Minibinder design against an HTH Mu-type domain-containing protein

Target, an HTH Mu-type domain-containing protein (possibly a single domain of it): MATKIDPAEVVKQVTTRLAERYPDTSHETIAALAAEELEKISNSKVTDYFAVLTERAVRKRLKR

Starting binder: SRLEKEKKELRDLFIEVRKYVLKIMKEEDPDEEDIETIRYIVSKMKRDAISFFEKIGDYKKARELRNFAKSVSGLPVLERQRRTMNKIIDLLN

Folding the sequences together gives this model.
């Protein structure tokens, strides 16, 4: 257990990246979706891999 | 040893990542963007494993991973990714 995941940083990274792609969706909405999706998969310690998986999961819910 | 502990941690991480990637391939009908995401994830797994093997001086395994693409080059894209993940995890065993 060398490194704890930082959920807030993951949510921030995902929100920033997706906000550029979905300008009609608020940062608050994207952040809430990212937090929800991260919680479903965040029983792991590795931020970088799970940030990509979280972003993909939110994208599927945004349907674009 | 410390290096064996790091290897086990990396292997355990990759097993968990593979679980989610295989779920996408099997259960979520991946579109083109999903396939690109899978390719990115597996490429990063490969780079991280190669970097680890070079760090510990296991240049044979690093070279084996670098050369692995030729052994799967004729297969469909998702099959290449599945076999690549399996190879990476096998070498970390």
């Amino acid at each position: 257990m060398a490194t704890k995941i930082d959920p807030a940083e993951v949510v921030k990274q995902v929100t920033t990246r997706l906000a550029e792609r979905y300008p009609d969706t608020s940062h608050e909405t994207i952040a809430a979706l990212a937090a929800e999706e991260l919680e479903k998969i965040s029983n792991s310690k590795v931020t970088d891999y799970f940030a990509v998986l979280t972003e993909r999961a939110v994208r599927k819910r945004l349907k674009r | 040893s410390r290096l064996e502990k790091e290897k086990k941690e990396l292997r355990d991480l990759f097993i968990e990542v593979r679980k989610y990637v295989l779920k996408i391939m099997k259960e979520e009908d991946p579109d083109e963007e999903d396939i690109e995401t899978i390719r990115y994830i597996v490429s990063k797994m490969k780079r991280d494993a190669i970097s680890f093997f070079e760090k510990i001086g296991d240049y044979k395994k690093a070279r084996e991973l670098r050369n692995f693409a030729k052994s799967v080059s004729g297969l469909p894209v998702l099959e290449r990714q599945r076999r690549t993940m399996n190879k990476i995890i096998d070498l970390l065993n």

Nothing here has been assayed; all structures and effects on binding are a model's predictions.

Step 1. The binder mutant Glu33Ile is classified as affinity-enhancing by prediction. The starting design has no reliable placement on the target, whereas Ile33, in binder helix 2, rests against target Arg56, Arg59 and Lys60. The long carbon stems of these basic residues can accommodate a hydrophobic neighbour, although without a starting pose it is unclear what the glutamate was doing. This variant becomes the running best.

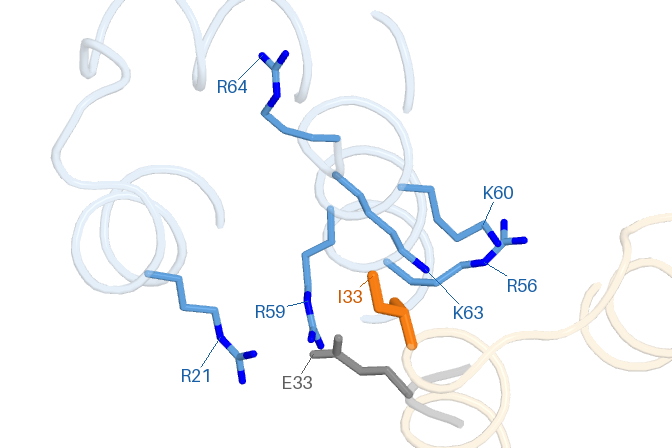
Glu33Ile, with the old side chain in gray, the new one in orange, and target residues including Arg56, Arg59 and Lys60 in blue. Dashes in these pictures mark polar contacts in a single prediction; the text counts only contacts that most of the models share.

Step 2. Glu36Asp and Asp48Arg are tried together; binding drops sharply, per the model. In binder helix 2, Glu36 forms salt bridges with target Arg21 and Arg59, and binder Asp48 hydrogen-bonds to target Tyr49. The variant cannot be placed with confidence. A shorter acid may fall short of the arginines, and a new positive charge may suit this basic surface poorly, but the effects are not separated. Neither replacement is kept.

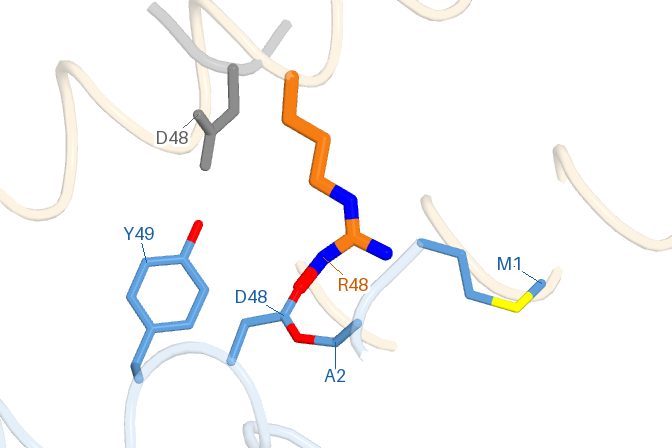
Binder Asp48Arg, with target Met1, Ala2, Asp48 and Tyr49.

Step 3. Swapped into the running best, Glu16Lys impairs predicted binding. Glu16, in binder helix 1, lies against target Phe50; with lysine, the pose becomes uncertain. Since Glu16 has no salt bridge to lose, the cost may come from longer-range electrostatics. Glutamate stays.

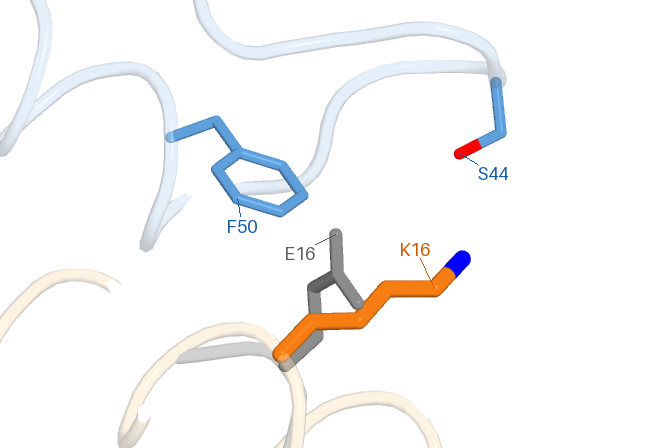
Glu16Lys, with target Ser44 and Phe50.

Step 4. In the variant with Glu6Met and Leu13Glu, modelled recognition of the target is about the same. Both sit in binder helix 1. Glu6 only grazes target Met1, and its replacement finds no lasting partner. Leu13 touches target Thr47 and Tyr49, while Glu13 keeps only Tyr49. Elsewhere, the salt bridge to target Arg56 passes from binder Glu28 to Glu27. The pair is not carried forward.

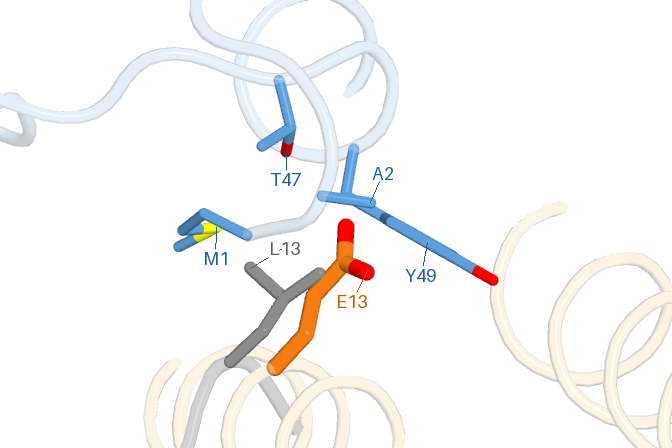
Leu13Glu, with target Met1, Ala2, Thr47 and Tyr49.

Step 5. The Glu28Gly mutant is predicted to be affinity-reducing. Glu28, in a binder loop, forms a salt bridge with target Arg56, and the glycine variant has no dependable pose. Loss of the charge pair is a likely cause, perhaps along with a looser loop. The running best stands.

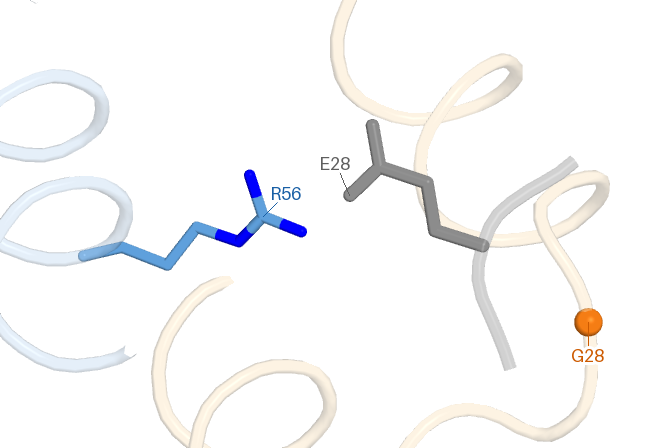
Glu28Gly laid onto the earlier design's pose, with target Arg56.

Step 6. Leu13Glu and Phe52Leu are tried together; binding rises, per the model. Binder Glu13 keeps the leucine's packing against target Thr47 and Tyr49 and adds a hydrogen bond to Thr47, while binder Val17 gains contact with target Phe50. Position 52, in binder helix 2, makes no persistent target contact with either side chain. The hydrogen bond may help, but Leu13Glu brings no gain alongside Glu6Met in step 4, so the credit belongs to the pair. Both replacements join the running best.

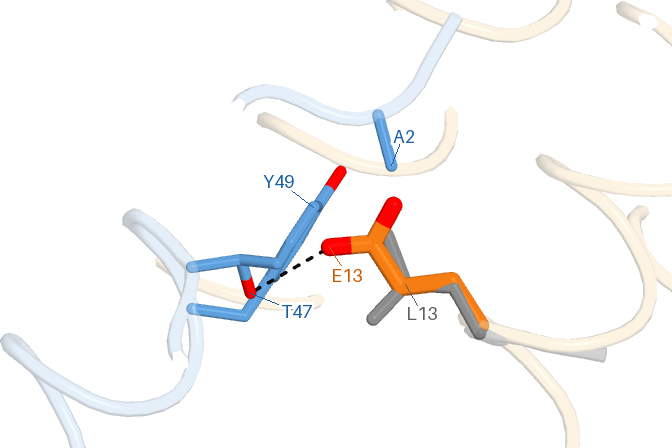
Leu13Glu, with target Ala2, Thr47 and Tyr49.

Step 7. Swapped into the running best, Tyr20His hardly alters predicted binding. Tyr20, in binder helix 1, nestles against target Ile41, Phe50 and Leu53 and hydrogen-bonds to the backbone of that isoleucine. Histidine preserves the packing without the bond, and binder Val17 loses target Phe50. A ring filling this space seems to matter more than the hydrogen bond. Tyrosine is retained.

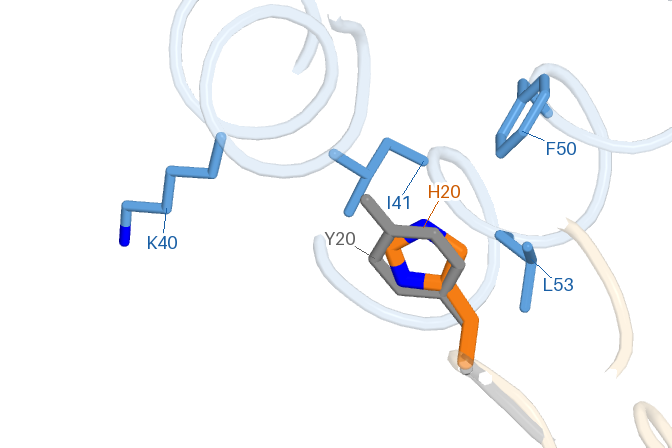
Tyr20His, with target Lys40, Ile41, Phe50 and Leu53.

Step 8. In the Glu28Gln variant, computed recognition of the target is much poorer. The binder loop's salt bridge to target Arg56 is no longer possible, and no convincing pose emerges. Glutamine has nearly the shape of glutamate but is neutral, which points to charge as the important property. The replacement is dropped.

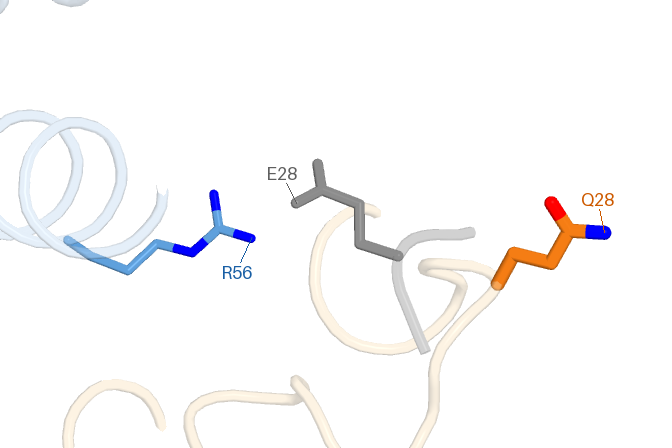
Glu28Gln superimposed on the earlier design's pose, with target Arg56.

Step 9. The double mutant Glu6Asp and Glu13Asp is classified by the model as affinity-reducing. Both helix 1 acids become one carbon shorter. Binder Asp6 still touches target Met1 but loses the hydrogen bond to its backbone. Binder Asp13 gives up target Thr47 and Tyr49 for contact with target Ala2 and a salt bridge to target Lys45, and binder Val17 leaves target Phe50. The new bridge apparently does not repay these losses, and neither replacement is kept.

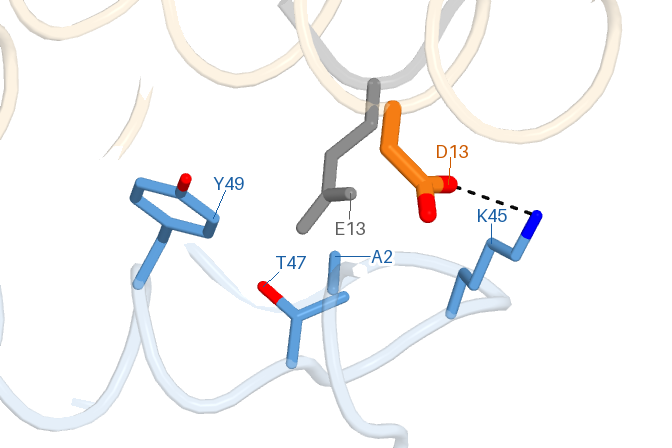
Glu13Asp, with target Ala2, Lys45, Thr47 and Tyr49.

Step 10. Glu16Ile is tried; binding drops, per the model. Either side chain at this helix 1 position leans on target Phe50, and binder Lys44 even gains contact with target Asp48. The contacts do not explain the decline, though this step and step 3 both remove a negative charge. Glu16 stays.

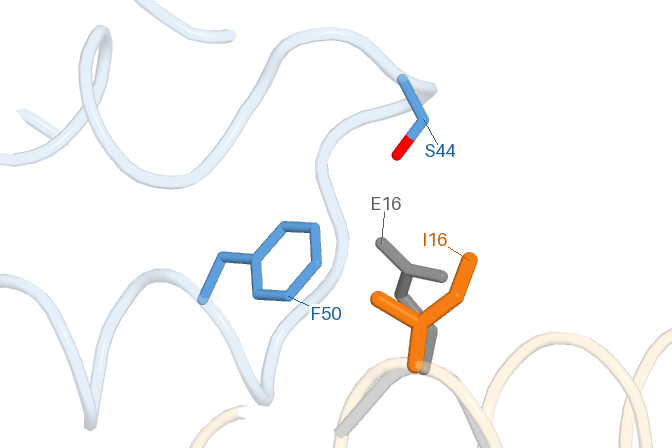
Glu16Ile, with target Ser44 and Phe50.

Step 11. Swapped into the running best, Glu13Leu and Lys44His weaken expected binding. Binder Leu13 touches target Thr47, Tyr49 and Phe50 but lacks the hydrogen bond to Thr47. In binder helix 2, His44 keeps the lysine's packing and backbone hydrogen bond with target Tyr49, and Glu36 gains a bridge to target Arg21. The lost hydrogen bond is a plausible cost, but so is removing the lysine. The running best is unchanged.

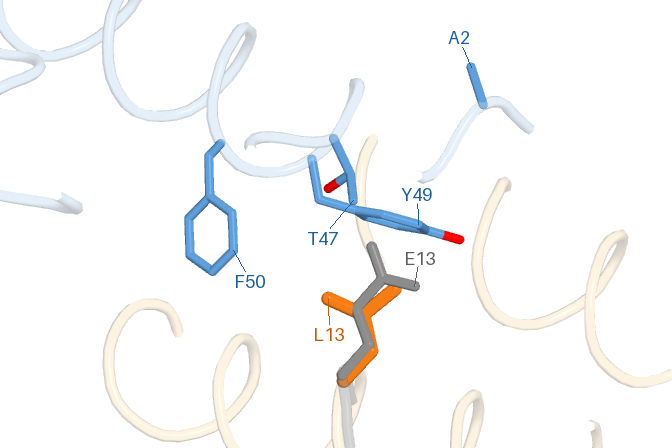
Glu13Leu, with target Ala2, Thr47, Tyr49 and Phe50.

Step 12. In the Ile33Glu variant, predicted recognition is essentially intact. Where binder Ile33 lies across target Arg56, Arg59 and Lys60, glutamate touches Arg59 and forms salt bridges with it and target Arg21. Binder Asp31 and Asp34 also pair with Arg59, while binder Glu36 loses that partner and binder Thr37 loses target Arg56. Although this reverses step 1, charge pairing seems able to stand in for packing in the current background. Ile33 is retained.

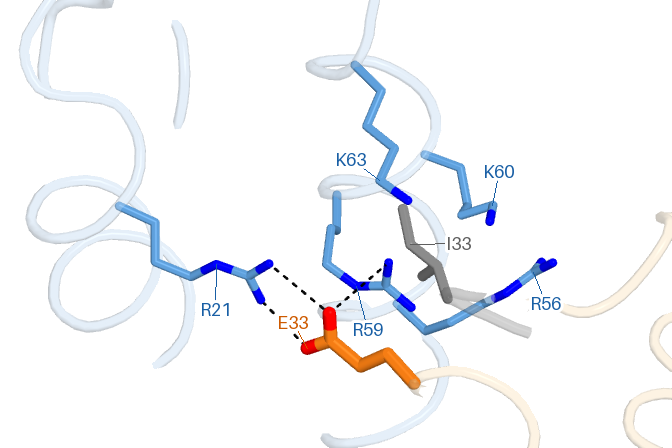
Ile33Glu, with target Arg21, Arg56, Arg59, Lys60 and Lys63.

Step 13. The double mutant Glu9Lys and Glu28Ser is predicted to be strongly affinity-reducing. Glu9, in binder helix 1, merely brushes target Met1, whereas the loop's Glu28 pairs with target Arg56. The variant has no trustworthy placement. Steps 5 and 8 make the loss of Glu28 the likelier cause, though the charge reversal at position 9 may contribute. Both are discarded.

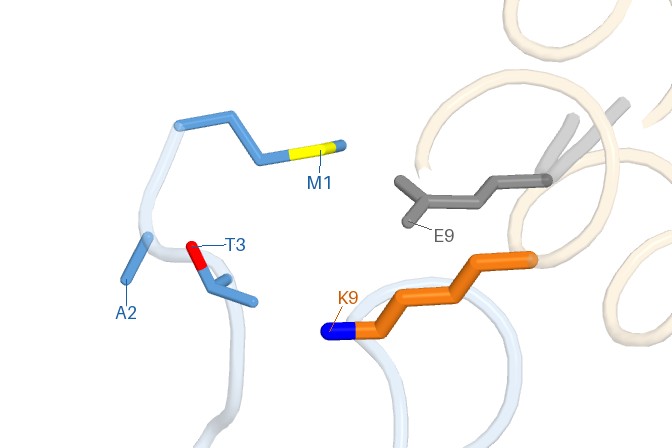
Glu9Lys, with target Met1, Ala2 and Thr3.

Step 14. Glu36Ala is tried; binding holds roughly steady, per the model. Glu36, in binder helix 2, bridges to target Arg59, and alanine makes no sustained contact. This salt bridge looks dispensable, perhaps because nearby binder acids still face the basic patch. The running best keeps Glu36.

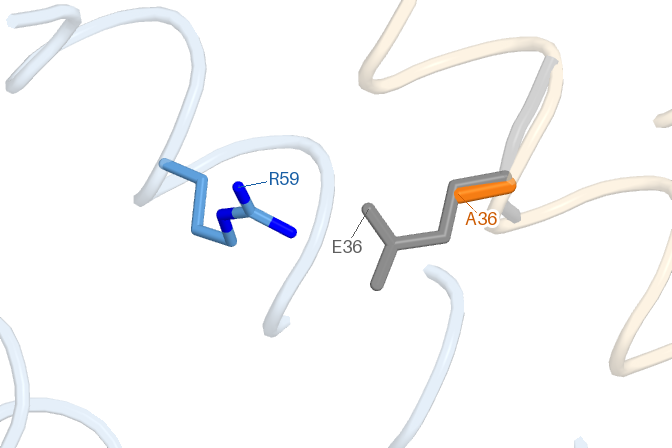
Glu36Ala, with target Arg59.

Step 15. Swapped into the running best, Phe14Leu impairs modelled binding. Both side chains, in binder helix 1, contact target Tyr49, but an aromatic ring may fit against the tyrosine better. Distant contacts also shift: binder Asp31 loses its bridges to target Lys60 and Lys63, and binder Glu28 gains one to Lys60. Target Arg59 trades binder Ile33 for polar contacts with binder Asp34 and Thr37, so the cause may not be purely local. Phe14 stays.

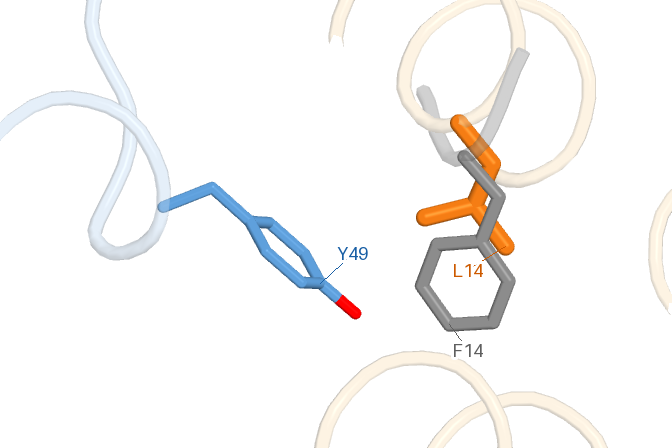
Phe14Leu, with target Tyr49.

Step 16. In the variant with Glu28Arg and Met45Phe, predicted recognition is far poorer. Arginine puts a positive charge where binder Glu28 pairs with target Arg56. In binder helix 2, a rigid ring replaces Met45, which packs against target Tyr49 and makes a backbone hydrogen bond to it. No reliable pose remains. Removing Glu28 is costly even alone, so the effect of Phe45 is unknown. Neither replacement is kept.

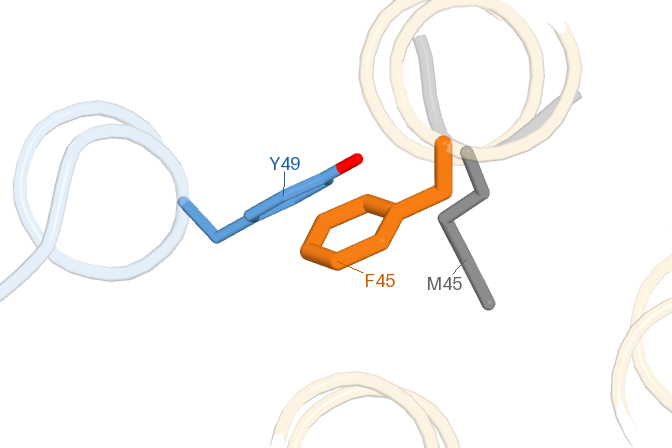
Met45Phe laid onto the earlier design's pose, with target Tyr49.

Step 17. The Glu28Met mutant is classified by the model as strongly affinity-reducing. Methionine offers length but no charge for the binder loop's bridge to target Arg56, and the binder's placement becomes uncertain. A hydrophobic side chain does not appear to substitute for the acid here. Glu28 stays.

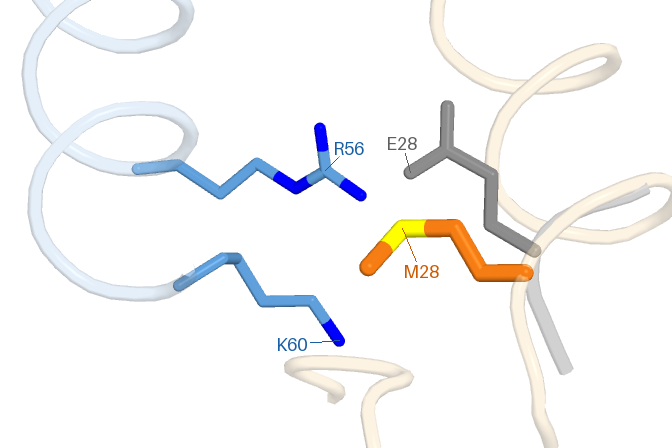
Glu28Met superimposed on the earlier design's pose, with target Arg56 and Lys60.

Step 18. Glu9Asp is tried; binding is about level, per the model. Binder Glu9 has only a glancing contact with target Met1, and the shorter aspartate has no consistent one. The charge is preserved and little is lost at this edge of helix 1. The replacement is not carried forward.

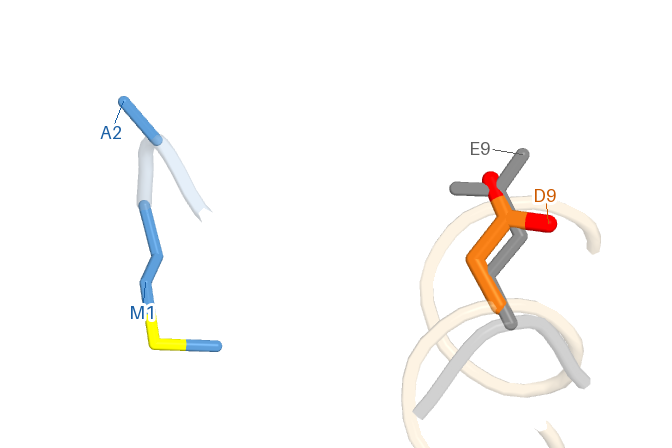
Glu9Asp, with target Met1 and Ala2.

Step 19. Swapped into the running best, Ile41Met greatly boosts predicted binding. In binder helix 2, Ile41 contacts target Tyr49, Val52 and Leu53, while methionine keeps Tyr49 and Leu53. Contacts along binder helix 1 rearrange: Glu16 meets target Lys45, Val17 meets target Val46, and Glu13 leaves target Thr47 and Tyr49 to sit near the like-charged target Asp48. The flexible, unbranched methionine may let the surfaces settle together better, but the contacts alone do not explain so large a gain. The replacement is kept.

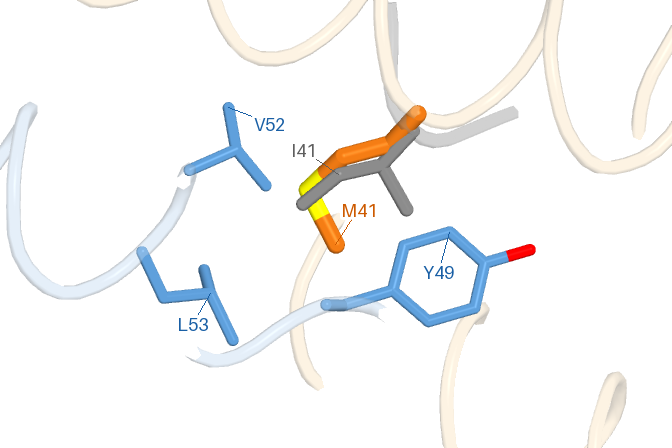
Binder Ile41Met, with target Tyr49, Val52 and Leu53.

The best design overall comes from step 19 and carries Leu13Glu, Glu33Ile, Ile41Met and Phe52Leu. It has a confidently modelled interface and is predicted to bind far better than the start.

Final binder: SRLEKEKKELRDEFIEVRKYVLKIMKEEDPDEIDIETIRYMVSKMKRDAISLFEKIGDYKKARELRNFAKSVSGLPVLERQRRTMNKIIDLLN

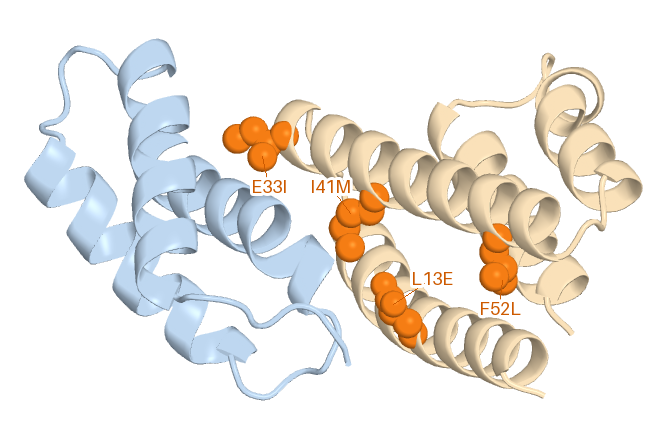
The final complex, with the target in pale blue, the binder in pale orange, and side chains that differ from the start as orange spheres.

Against this target, the predictions favor an acidic binder surface facing target Arg21, Arg56, Arg59, Lys60 and Lys63. In the final design, binder Glu27, Asp31, Asp34 and Glu36 supply the salt bridges, while Ile24, Ile33 and Thr37 pack around target Arg56. Before step 19, binder position 33 accepts glutamate and position 36 accepts alanine, but every variant lacking Glu28 fares worse. That glutamate is worth keeping, even though it is not among the final contacts.

They also favor hydrophobic and aromatic packing over target Val46, Tyr49, Val52 and Leu53. Binder Val17, Tyr20, Tyr40, Met41 and Lys44 cover this patch, with methionine at 41 giving the largest predicted gain. In the backgrounds tried, the binder does better with phenylalanine at 14 and glutamate at 16, and takes either tyrosine or histidine at 20. Support for binder Glu13 comes only from paired replacements, and its hydrogen bond is absent from the final pose. The changes to avoid are removing the acid at binder position 16 or 28, replacing Phe14 with leucine and, less certainly, shortening Glu6 and Glu13 or turning other interface acids into basic residues.